# Minibinder substitutions against a Hydrotalea methyltransferase

The binder covered a largely helical surface of a class I SAM-dependent methyltransferase from Hydrotalea, where leucines, phenylalanines and a methionine lay among lysines, beside a short strand. The starting design was a 74-residue minibinder. All structures and outcomes here were computed, and none was measured experimentally.

Target sequence, possibly one domain of the protein: MKRKGTNNKLFMAILKDKLKQLLFVFSLKKYHLRKQLLLAVTPDEKWASCNTILGVHQNKQEILSLIQLLQQNNFEPEVLIEIGTANGGNNLLLASCFPSVQLVIGIDLYVKNTMQIHFYLKDKKVHCIHASSYDATTIQKVKRLIGSYKKGLIFIDGDHCYEGVKADYTGYKNLFGNGGCIAFHDIVPDDFLRYGHATPMWVGDVPIFWKELKAEVDNAIELIDNPEQNGLGIGVLLPQSTQ

Starting binder: MDDADPEDIDRRPFKREFRRFLRSGLGRDDDPLEFYERSPVFQRLARRLDVTPEQFVLLARLRAALSGDDDDLD

A model of the two together, with the target as the first chain:
Amino acid sequence: MKRKGTNNKLFMAILKDKLKQLLFVFSLKKYHLRKQLLLAVTPDEKWASCNTILGVHQNKQEILSLIQLLQQNNFEPEVLIEIGTANGGNNLLLASCFPSVQLVIGIDLYVKNTMQIHFYLKDKKVHCIHASSYDATTIQKVKRLIGSYKKGLIFIDGDHCYEGVKADYTGYKNLFGNGGCIAFHDIVPDDFLRYGHATPMWVGDVPIFWKELKAEVDNAIELIDNPEQNGLGIGVLLPQSTQ
Amino acid sequence: MDDADPEDIDRRPFKREFRRFLRSGLGRDDDPLEFYERSPVFQRLARRLDVTPEQFVLLARLRAALSGDDDDLD
């Protein structure tokens, strides 16, 4: 049993999100914001729109570089899976930048802003899954939702513990075979990992796992704005050739 | 819980129902859960929000305390 104070804080955080969603029902500006998003043409314009709507928490240069990299490789994902959804802004951005995406799956222990995500992406199939990403029942549900789709982008930004990020990779890496692209957020060490300095631990063990994975594969690319930055960074495993 | 493609919510019926809810509260001692039980509109929204009737009534009261936002149209 969790401590009573911790349970109350989690309950209040969820209730605050439900209140925000209730207020969203009455918002008139959501229609204007959705129209602006649909009229946006370039990835930069879509980023600005998505950031206004829900917030895009990744480094702007890095997430735009991911989009550009995938477009330059002619990658047309049919499915977008985001593990660790935060406010949903990255989900919205990636789905908006890849019109080939027909199915969007957001996975978090508690997915915030679900009414907003469904509204802004109402031309696509959207599933928000409130569960651990690496539980077997979650993965089986994701497999059923994917059906016969062959190409997917999986963005991993969930549990930052070594075992957690490894479990996300292991559980999801083969869902699309050669048509899968996997991106990891937080591949750059923070000041705690580099220097032992007291800092909020927000990258956790992801850079350690990524370094090991990168050494074992031949399709890794790193999208890092500044090599000396404190955390962040996107590591990408590009789709393999069909052969 | 799976939030697959729910129906788009038309705000106008909820806005009217919310006004009725506020007026019933002015009558004093009105049980807001009884109002909820008679309101298919509130029940539909509570299901969409995935909240219990008690939680929804709390949310409706909190929204009332925030009334005066510019999203309110006649």
């Amino acid at each position: 049993m969790k401590r009573k104070g911790t349970n109350n804080k989690l309950f209040m955080a969820i209730l605050k999100d439900k209140l925000k969603q209730l207020l969203f029902v009455f918002s008139l500006k959501k229609y204007h914001l959705r129209k602006q998003l649909l009229l946006a043409v370039t990835p930069d314009e879509k980023w600005a729109s998505c950031n206004t709507i829900l917030g895009v928490h990744q480094n702007k240069q890095e997430i735009l570089s991911l989009i550009q990299l995938l477009q330059q490789n002619n990658f047309e994902p049919e499915v977008l899976i985001e593990i660790g959804t935060a406010n949903g802004g990255n989900n919205l951005l990636l789905a908006s930048c890849f019109p080939s995406v027909q199915l969007v799956i957001g996975i978090d222990l508690y997915v915030k802003n679900t009414m907003q995500i469904h509204f802004y992406l109402k031309d696509k199939k959207v599933h928000c899954i409130h569960a651990s990403s690496y539980d077997a029942t979650t993965i089986q549900k994701v497999k059923r939702l994917i059906g016969s789709y062959k190409k997917g982008l999986i963005f991993i930004d969930g549990d930052h513990c070594y075992e957690g990020v490894k479990a996300d990779y292991t559980g999801y890496k083969n869902l699309f075979g050669n048509g899968g692209c996997i991106a990891f957020h937080d591949i750059v060490p923070d000041d705690f990992l580099r220097y032992g300095h007291a800092t909020p631990m927000w990258v956790g063990d992801v850079p350690i796992f990524w370094k090991e994975l990168k050494a074992e594969v031949d399709n890794a690319i790193e999208l890092i704005d500044n090599p000396e930055q404190n955390g962040l960074g996107i590591g990408v495993l590009l789709p393999q050739s069909t052969q | 819980m799976d939030d697959a493609d729910p129906e788009d919510i038309d705000r106008r019926p909820f806005k009217r129902e919310f006004r009725r809810f506020l007026r019933s509260g002015l009558g004093r001692d009105d049980d807001p859960l009884e109002f909820y039980e008679r309101s298919p509109v509130f029940q539909r929204l509570a299901r969409r929000l995935d909240v219990t009737p008690e939680q929804f009534v709390l949310l409706a009261r909190l929204r009332a305390a925030l009334s005066g936002d510019d999203d309110d149209l006649d």

Each round applied substitutions to the binder's running best, which was initially the starting design.

## Round 1: D2->N, D5->E, L45->D, R63->V

The binder's loop residues D2 and D5 formed salt bridges with target K141 and K125, respectively. L45 in helix 3 rested on target L22, and R63 in helix 4 lay across target L22, L23 and F26.

Against the target, this form was predicted to perform far worse than the running best. No reliable pose emerged. Losing a salt bridge and placing a carboxylate beside a leucine could both have hurt, but the effects could not be separated.

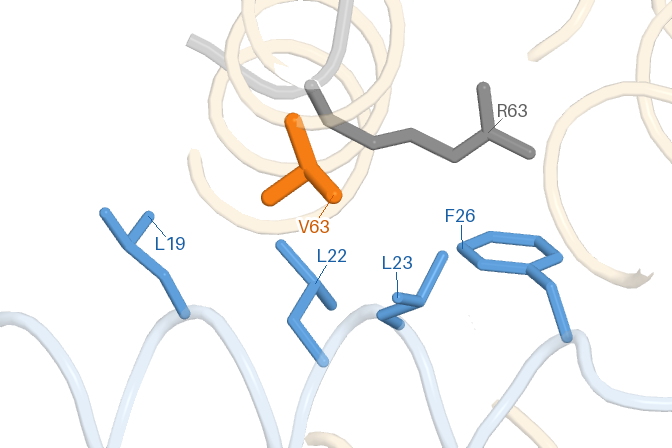
R63->V beside target L22, L23 and F26, with the old side chain gray, the new one orange and target residues blue. Each close-up shows one of several predicted models, with close polar atoms joined by dashes; the text goes by what most predictions agree on, which may be fewer bonds.

## Round 2: D8->K, Q55->L

Binder D8, in the N-terminal loop, paired with target K122, while Q55 in helix 4 only grazed target F11.

Where these substitutions were made, the binder's predicted affinity fell steeply, and its placement became uncertain. Lysine at position 8 may have turned attraction to target K122 into repulsion, though Q55->L could also have contributed.

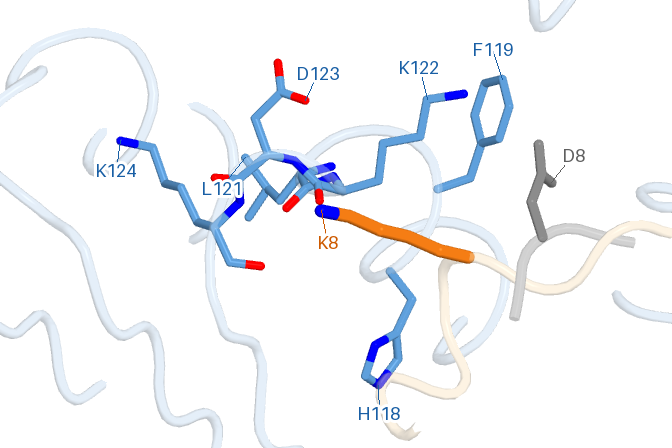
D8->K near target H118, F119 and K122.

## Round 3: D8->Y, D71->F

This pair replaced binder D8, the partner of target K122, and D71, which had no lasting target contact from the C-terminal tail.

By the model's reckoning, the variant was a much weaker binder than the running best, and it could not be positioned reliably. Exchanging acids for aromatic rings may have reduced attraction to this lysine-rich surface, but neither substitution was isolated.

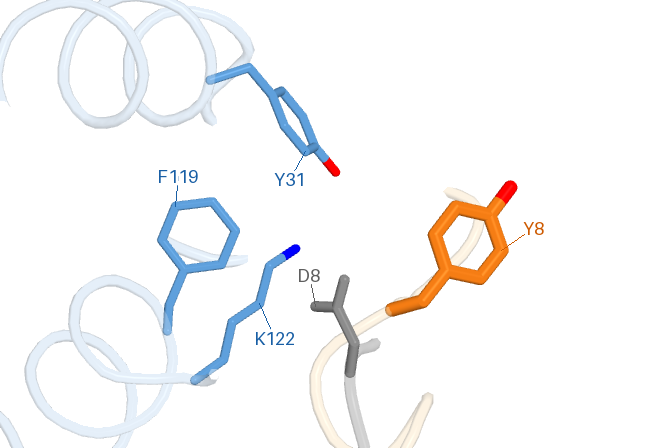
D8->Y near target Y31, F119 and K122.

## Round 4: P13->A, F35->G, L58->E, A60->M

Binder P13 in helix 1 and F35 in helix 2 had no persistent target contacts. In helix 4, L58 sat against target L15 and A60 brushed target L22.

This combination greatly weakened the predicted interaction and left no trustworthy pose. Glycine may have destabilized helix 2, or methionine may have crowded position 60, but the cause remained unresolved.

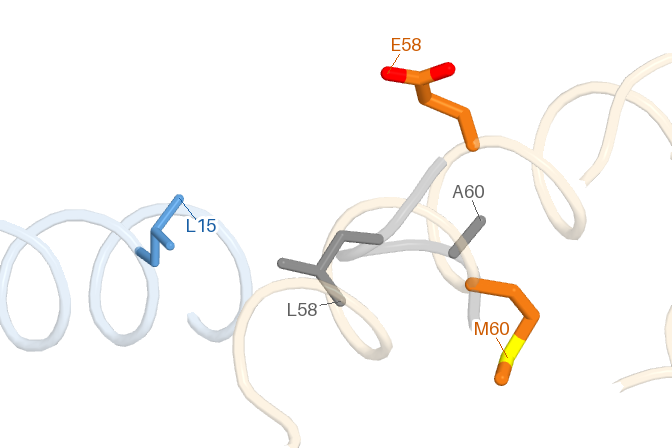
A60->M and L58->E, shown with target L15.

## Round 5: P6->Y, L73->D

Binder P6, in the N-terminal loop, leaned on target H118. L73, in the tail, made no regular target contact.

The new form was predicted to perform better against the target, and it became the running best. Y6 spread over target H118, F119 and K122, while D73 lightly touched target L28. Binder F18 also gained contact with target L22. The broad tyrosine ring plausibly covered more surface than proline could, although the tail substitution may have shared in the gain.

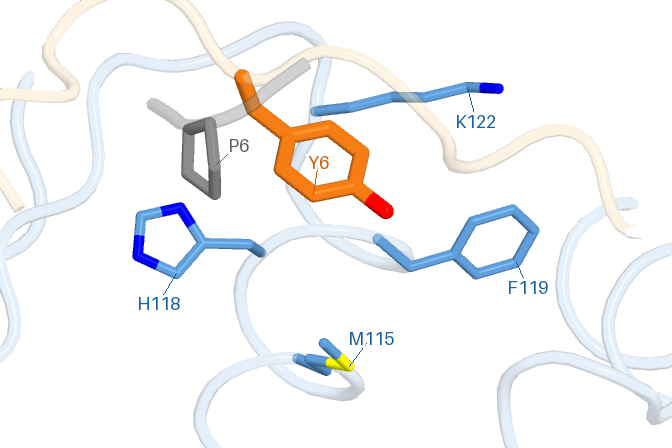
P6->Y beside target M115, H118, F119 and K122.

## Round 6: P13->A, A60->V

Binder P13 in helix 1 had no settled target partner, and A60 in helix 4 just reached target L22.

With these substitutions, modelled affinity slipped below that of the running best. Neither position gained contacts. Elsewhere, binder F14 and L45 picked up target V25, and L45 also met target M115. Binder Y6, however, lost target F119 and K122, and I9 lost target V25. The helices may have gained packing at the loop's expense.

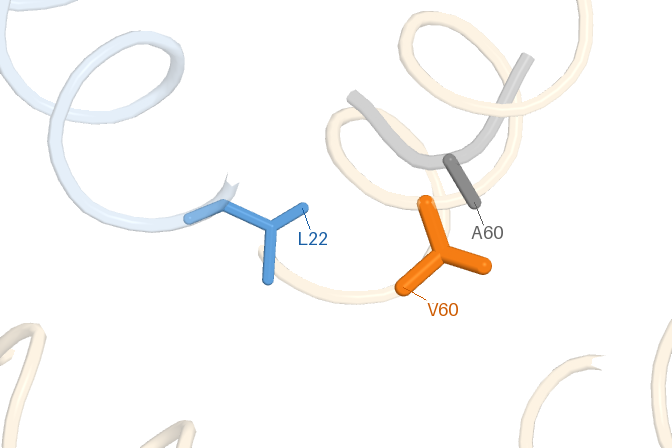
A60->V beside target L22.

## Round 7: I9->L, R11->N, E34->R, R48->D

In the binder's loop, I9 nestled against target V25 and M115, while R11 lay on target F26 and L28 and hydrogen-bonded to the F26 backbone. E34 in helix 2 had no stable target contact, and R48 in helix 3 skimmed target M115.

The model rated this variant a far weaker binder than the running best and gave it no dependable pose. Asparagine probably lacked arginine's reach across the hydrophobic patch, though any of the substitutions could have been responsible.

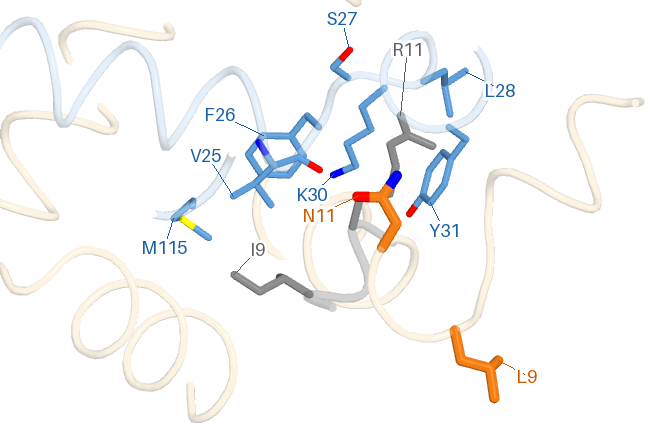
R11->N and I9->L near target V25, F26, L28 and M115.

## Round 8: A4->L, F56->Y

Binder A4, in the loop, made glancing contact with target K125 and H127. F56 in helix 4 was at the edge of target L22.

The pair severely weakened the computed interaction, and the binding position was no longer clear. Tyrosine's added hydroxyl may have suited its surroundings poorly, but such marginal contacts did not explain so large a loss.

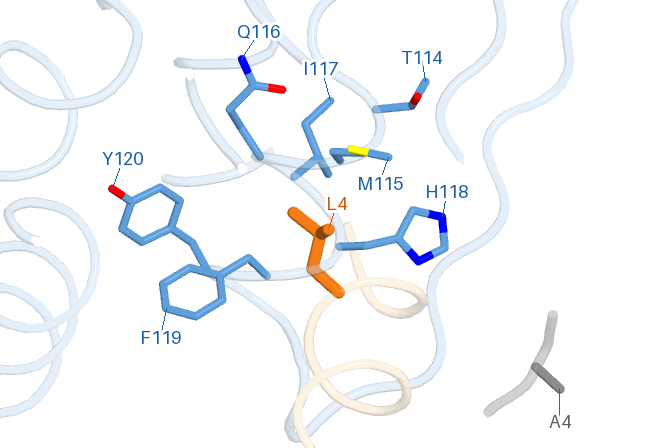
A4->L near target M115, H118 and F119.

## Round 9: A4->L, L49->I

Binder A4 again started at the fringe of target K125 and H127. L49 in helix 3 fitted against target Q21, L22 and M115, and its backbone hydrogen-bonded to target K18.

This form was expected to perform worse against the target than the running best. The L4 backbone bonded to target H118, and binder D2 gained a backbone hydrogen bond with target C128. I49 kept target K18 and L22 but lost Q21 and M115. Isoleucine branches closer to the backbone and may have filled this site less well, although A4->L could also have carried a cost.

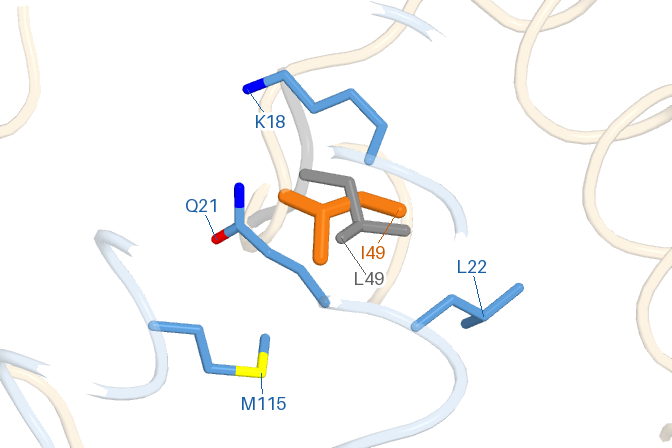
L49->I among target K18, Q21, L22 and M115.

## Round 10: K15->M

Binder K15 in helix 1 lay against the ring of target F26.

With this substitution alone, predicted affinity dropped sharply. M15 still contacted target F26, but binder F18 lost target L22. Removing the charge may have disturbed the setting of helix 1, though the contacts hardly accounted for the size of the drop.

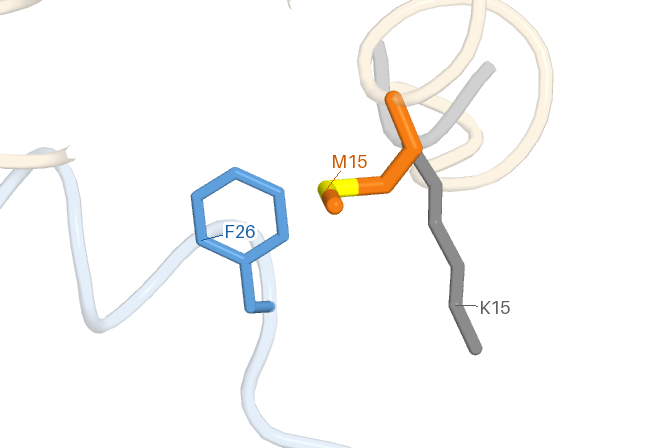
K15->M beside target F26.

## Round 11: A60->V

Binder A60 in helix 4, only lightly in contact with target L22, was now replaced on its own.

By the model's estimate, the variant was a weaker binder than the running best. V60 came no further onto target L22, and binder F18 lost its contact with that leucine. Every variant with a larger residue at position 60 fared worse, suggesting little room there.

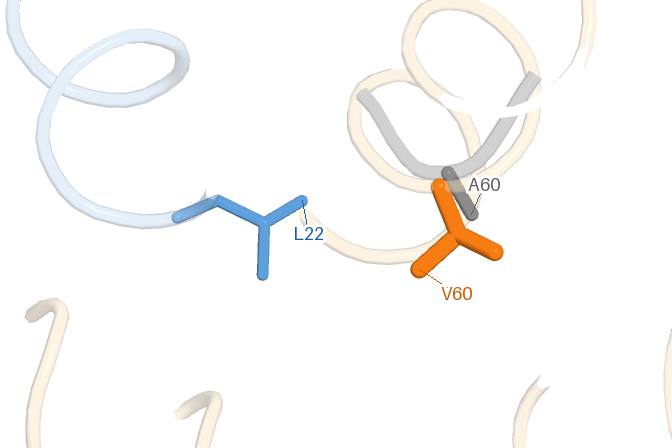
A60->V next to target L22.

## Round 12: A4->G, D8->Y, R11->H, L66->K

In the running best, binder A4 grazed target K125 and H127, and D8 touched target F119 and hydrogen-bonded to target Y31. R11 engaged target F26 and L28, while L66 in helix 4 covered target L19.

Together these substitutions weakened the modelled interaction, and the binder shifted on the target. Y8 met target F119 and K122, and H11 contacted target F24, V25, M115 and F119, with a hydrogen bond to K30. G4 held no lasting contact, K66 merely brushed target L23, and binder Y6 lost target F119 and K122. The new aromatic contacts apparently did not make up for those surrendered.

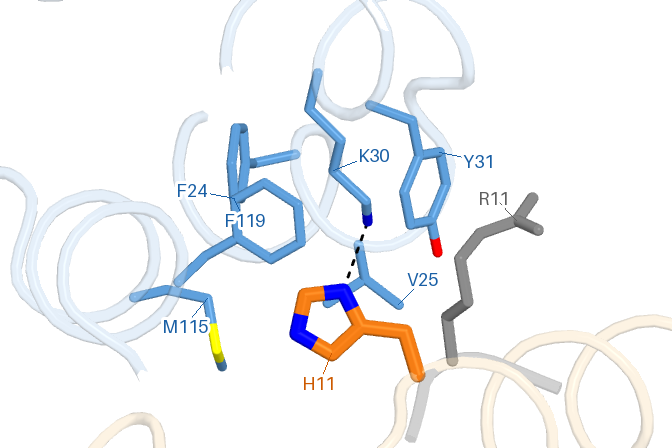
R11->H among target F24, V25, K30, M115 and F119.

## Round 13: L59->M

Binder L59 in helix 4 sat against target L15, K18 and L19.

Against the target, the methionine form was predicted to do far worse than the running best. M59 kept those partners and reached target L22, but binder R63 lost that leucine and Y6 lost target K122. The longer, more flexible side chain may have displaced its neighbors, so extra reach did not mean a better fit.

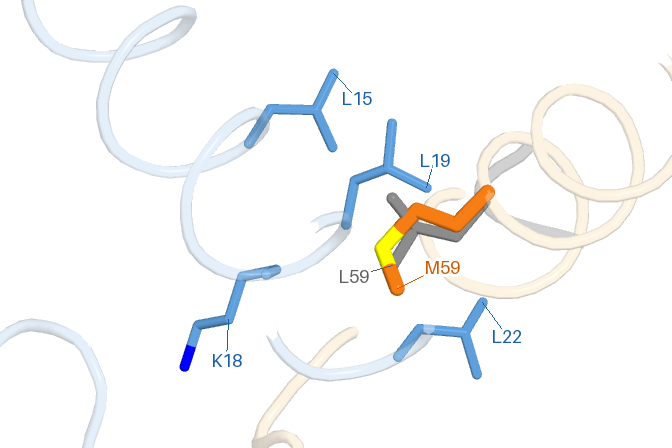
L59->M among target L15, K18, L19 and L22.

## Round 14: R63->E

Binder R63 in helix 4 stretched over target L22, L23 and F26.

Where this charge reversal was made, computed affinity fell a long way, and no convincing pose remained. Glutamate probably put a negative charge too near the hydrophobic patch. Both it and the valine of round 1 lacked arginine's length and positive charge, either of which may have mattered.

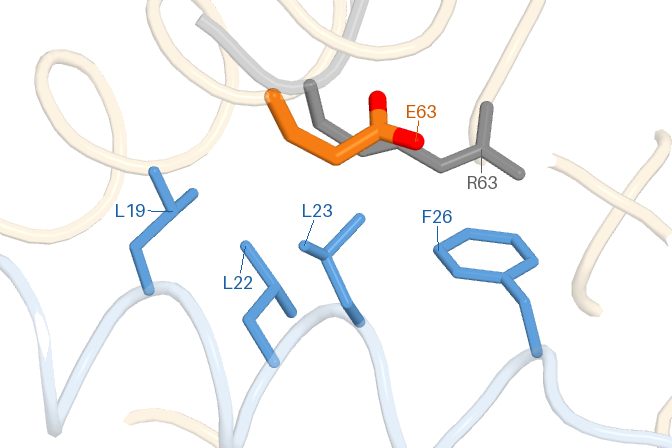
R63->E near target L22, L23 and F26.

## Round 15: F35->A, F42->L, L58->E, L62->M

Binder F35 in helix 2 and F42 in helix 3 had no sustained target contacts. In helix 4, L58 contacted target L15 and L62 contacted target L19.

The model judged this variant a stronger binder, and it became the running best. M62 spanned target L15, K16 and L19, while E58 only skimmed target L15. A35 and L42 stayed off the interface. Binder L45 gained target V25, whereas F14 lost target F26 and R63 lost target L22 and L23. Methionine may have taken over coverage of target L15, though no substitution could be credited alone. L58->E, also present in round 4, was evidently tolerable in this setting.

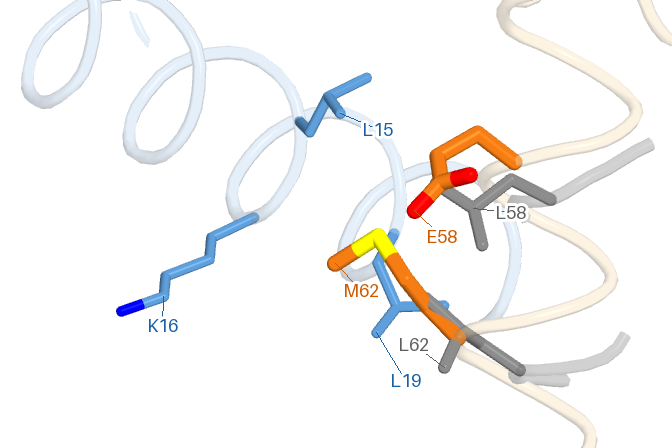
L62->M and L58->E beside target L15, K16 and L19.

## Round 16: M1->E

Binder M1, at the tip of the loop, made faint contact with target K141.

This substitution strengthened the predicted interaction and was carried forward. E1 had no fixed target partner, but binder D2 gained a hydrogen bond to target H127, A4 settled against that histidine, and Y6 reached target M115. In exchange, Y6 lost target F119, R11 lost its bond to the target F26 backbone, and binder K15 left that ring. Added negative charge near the target's lysines may have helped reseat the loop.

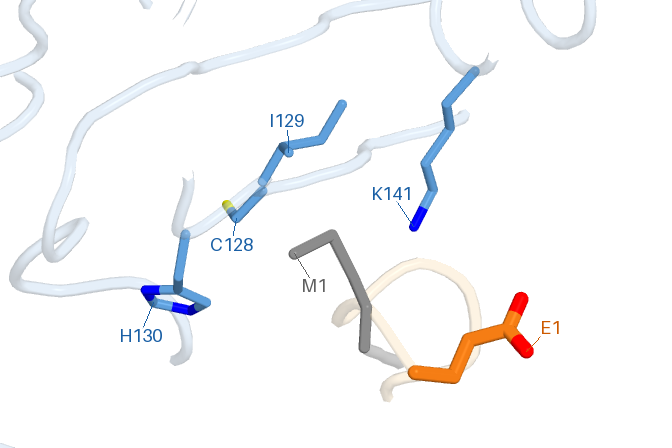
M1->E near target C128, H130 and K141.

## What the predictions favor on this target

The round 16 design was the best overall, carrying M1->E, P6->Y, F35->A, F42->L, L58->E, L62->M and L73->D. It was predicted to bind far better than the start, with a confidently modelled interface.

Final binder: EDDADYEDIDRRPFKREFRRFLRSGLGRDDDPLEAYERSPVLQRLARRLDVTPEQFVELARMRAALSGDDDDDD

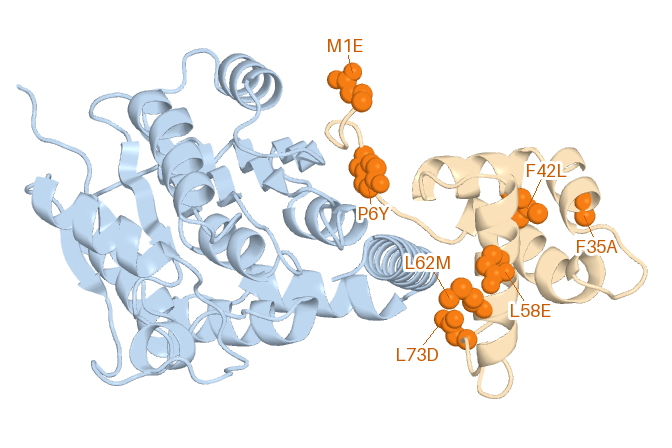
The final complex, with the target pale blue, the binder pale orange and side chains that differ from the start as orange spheres.

The predictions favored well-fitted hydrophobic side chains along the target's L15 to F26 stretch. Binder L59 and M62 covered target L15 and L19, while L49 and V51 met target K18. Binder F18 and L49 held target L22, and F14 and L45 covered target V25 and F26.

In the loop, they favored acids, with E1 at the tip, D2 paired with target K141 and D8 with target K122. Aromatic Y6 lay on target M115 and H118, aliphatic I9 on target V25 and M115, and the long R11 side chain on target F26 and L28.

They disfavored methionine at binder positions 15 and 59, valine at 60 and glutamate at 63, each of which lowered predicted binding on its own. Keeping K15, L59, A60 and R63 was the better-supported choice, even where a residue had little direct contact with the target.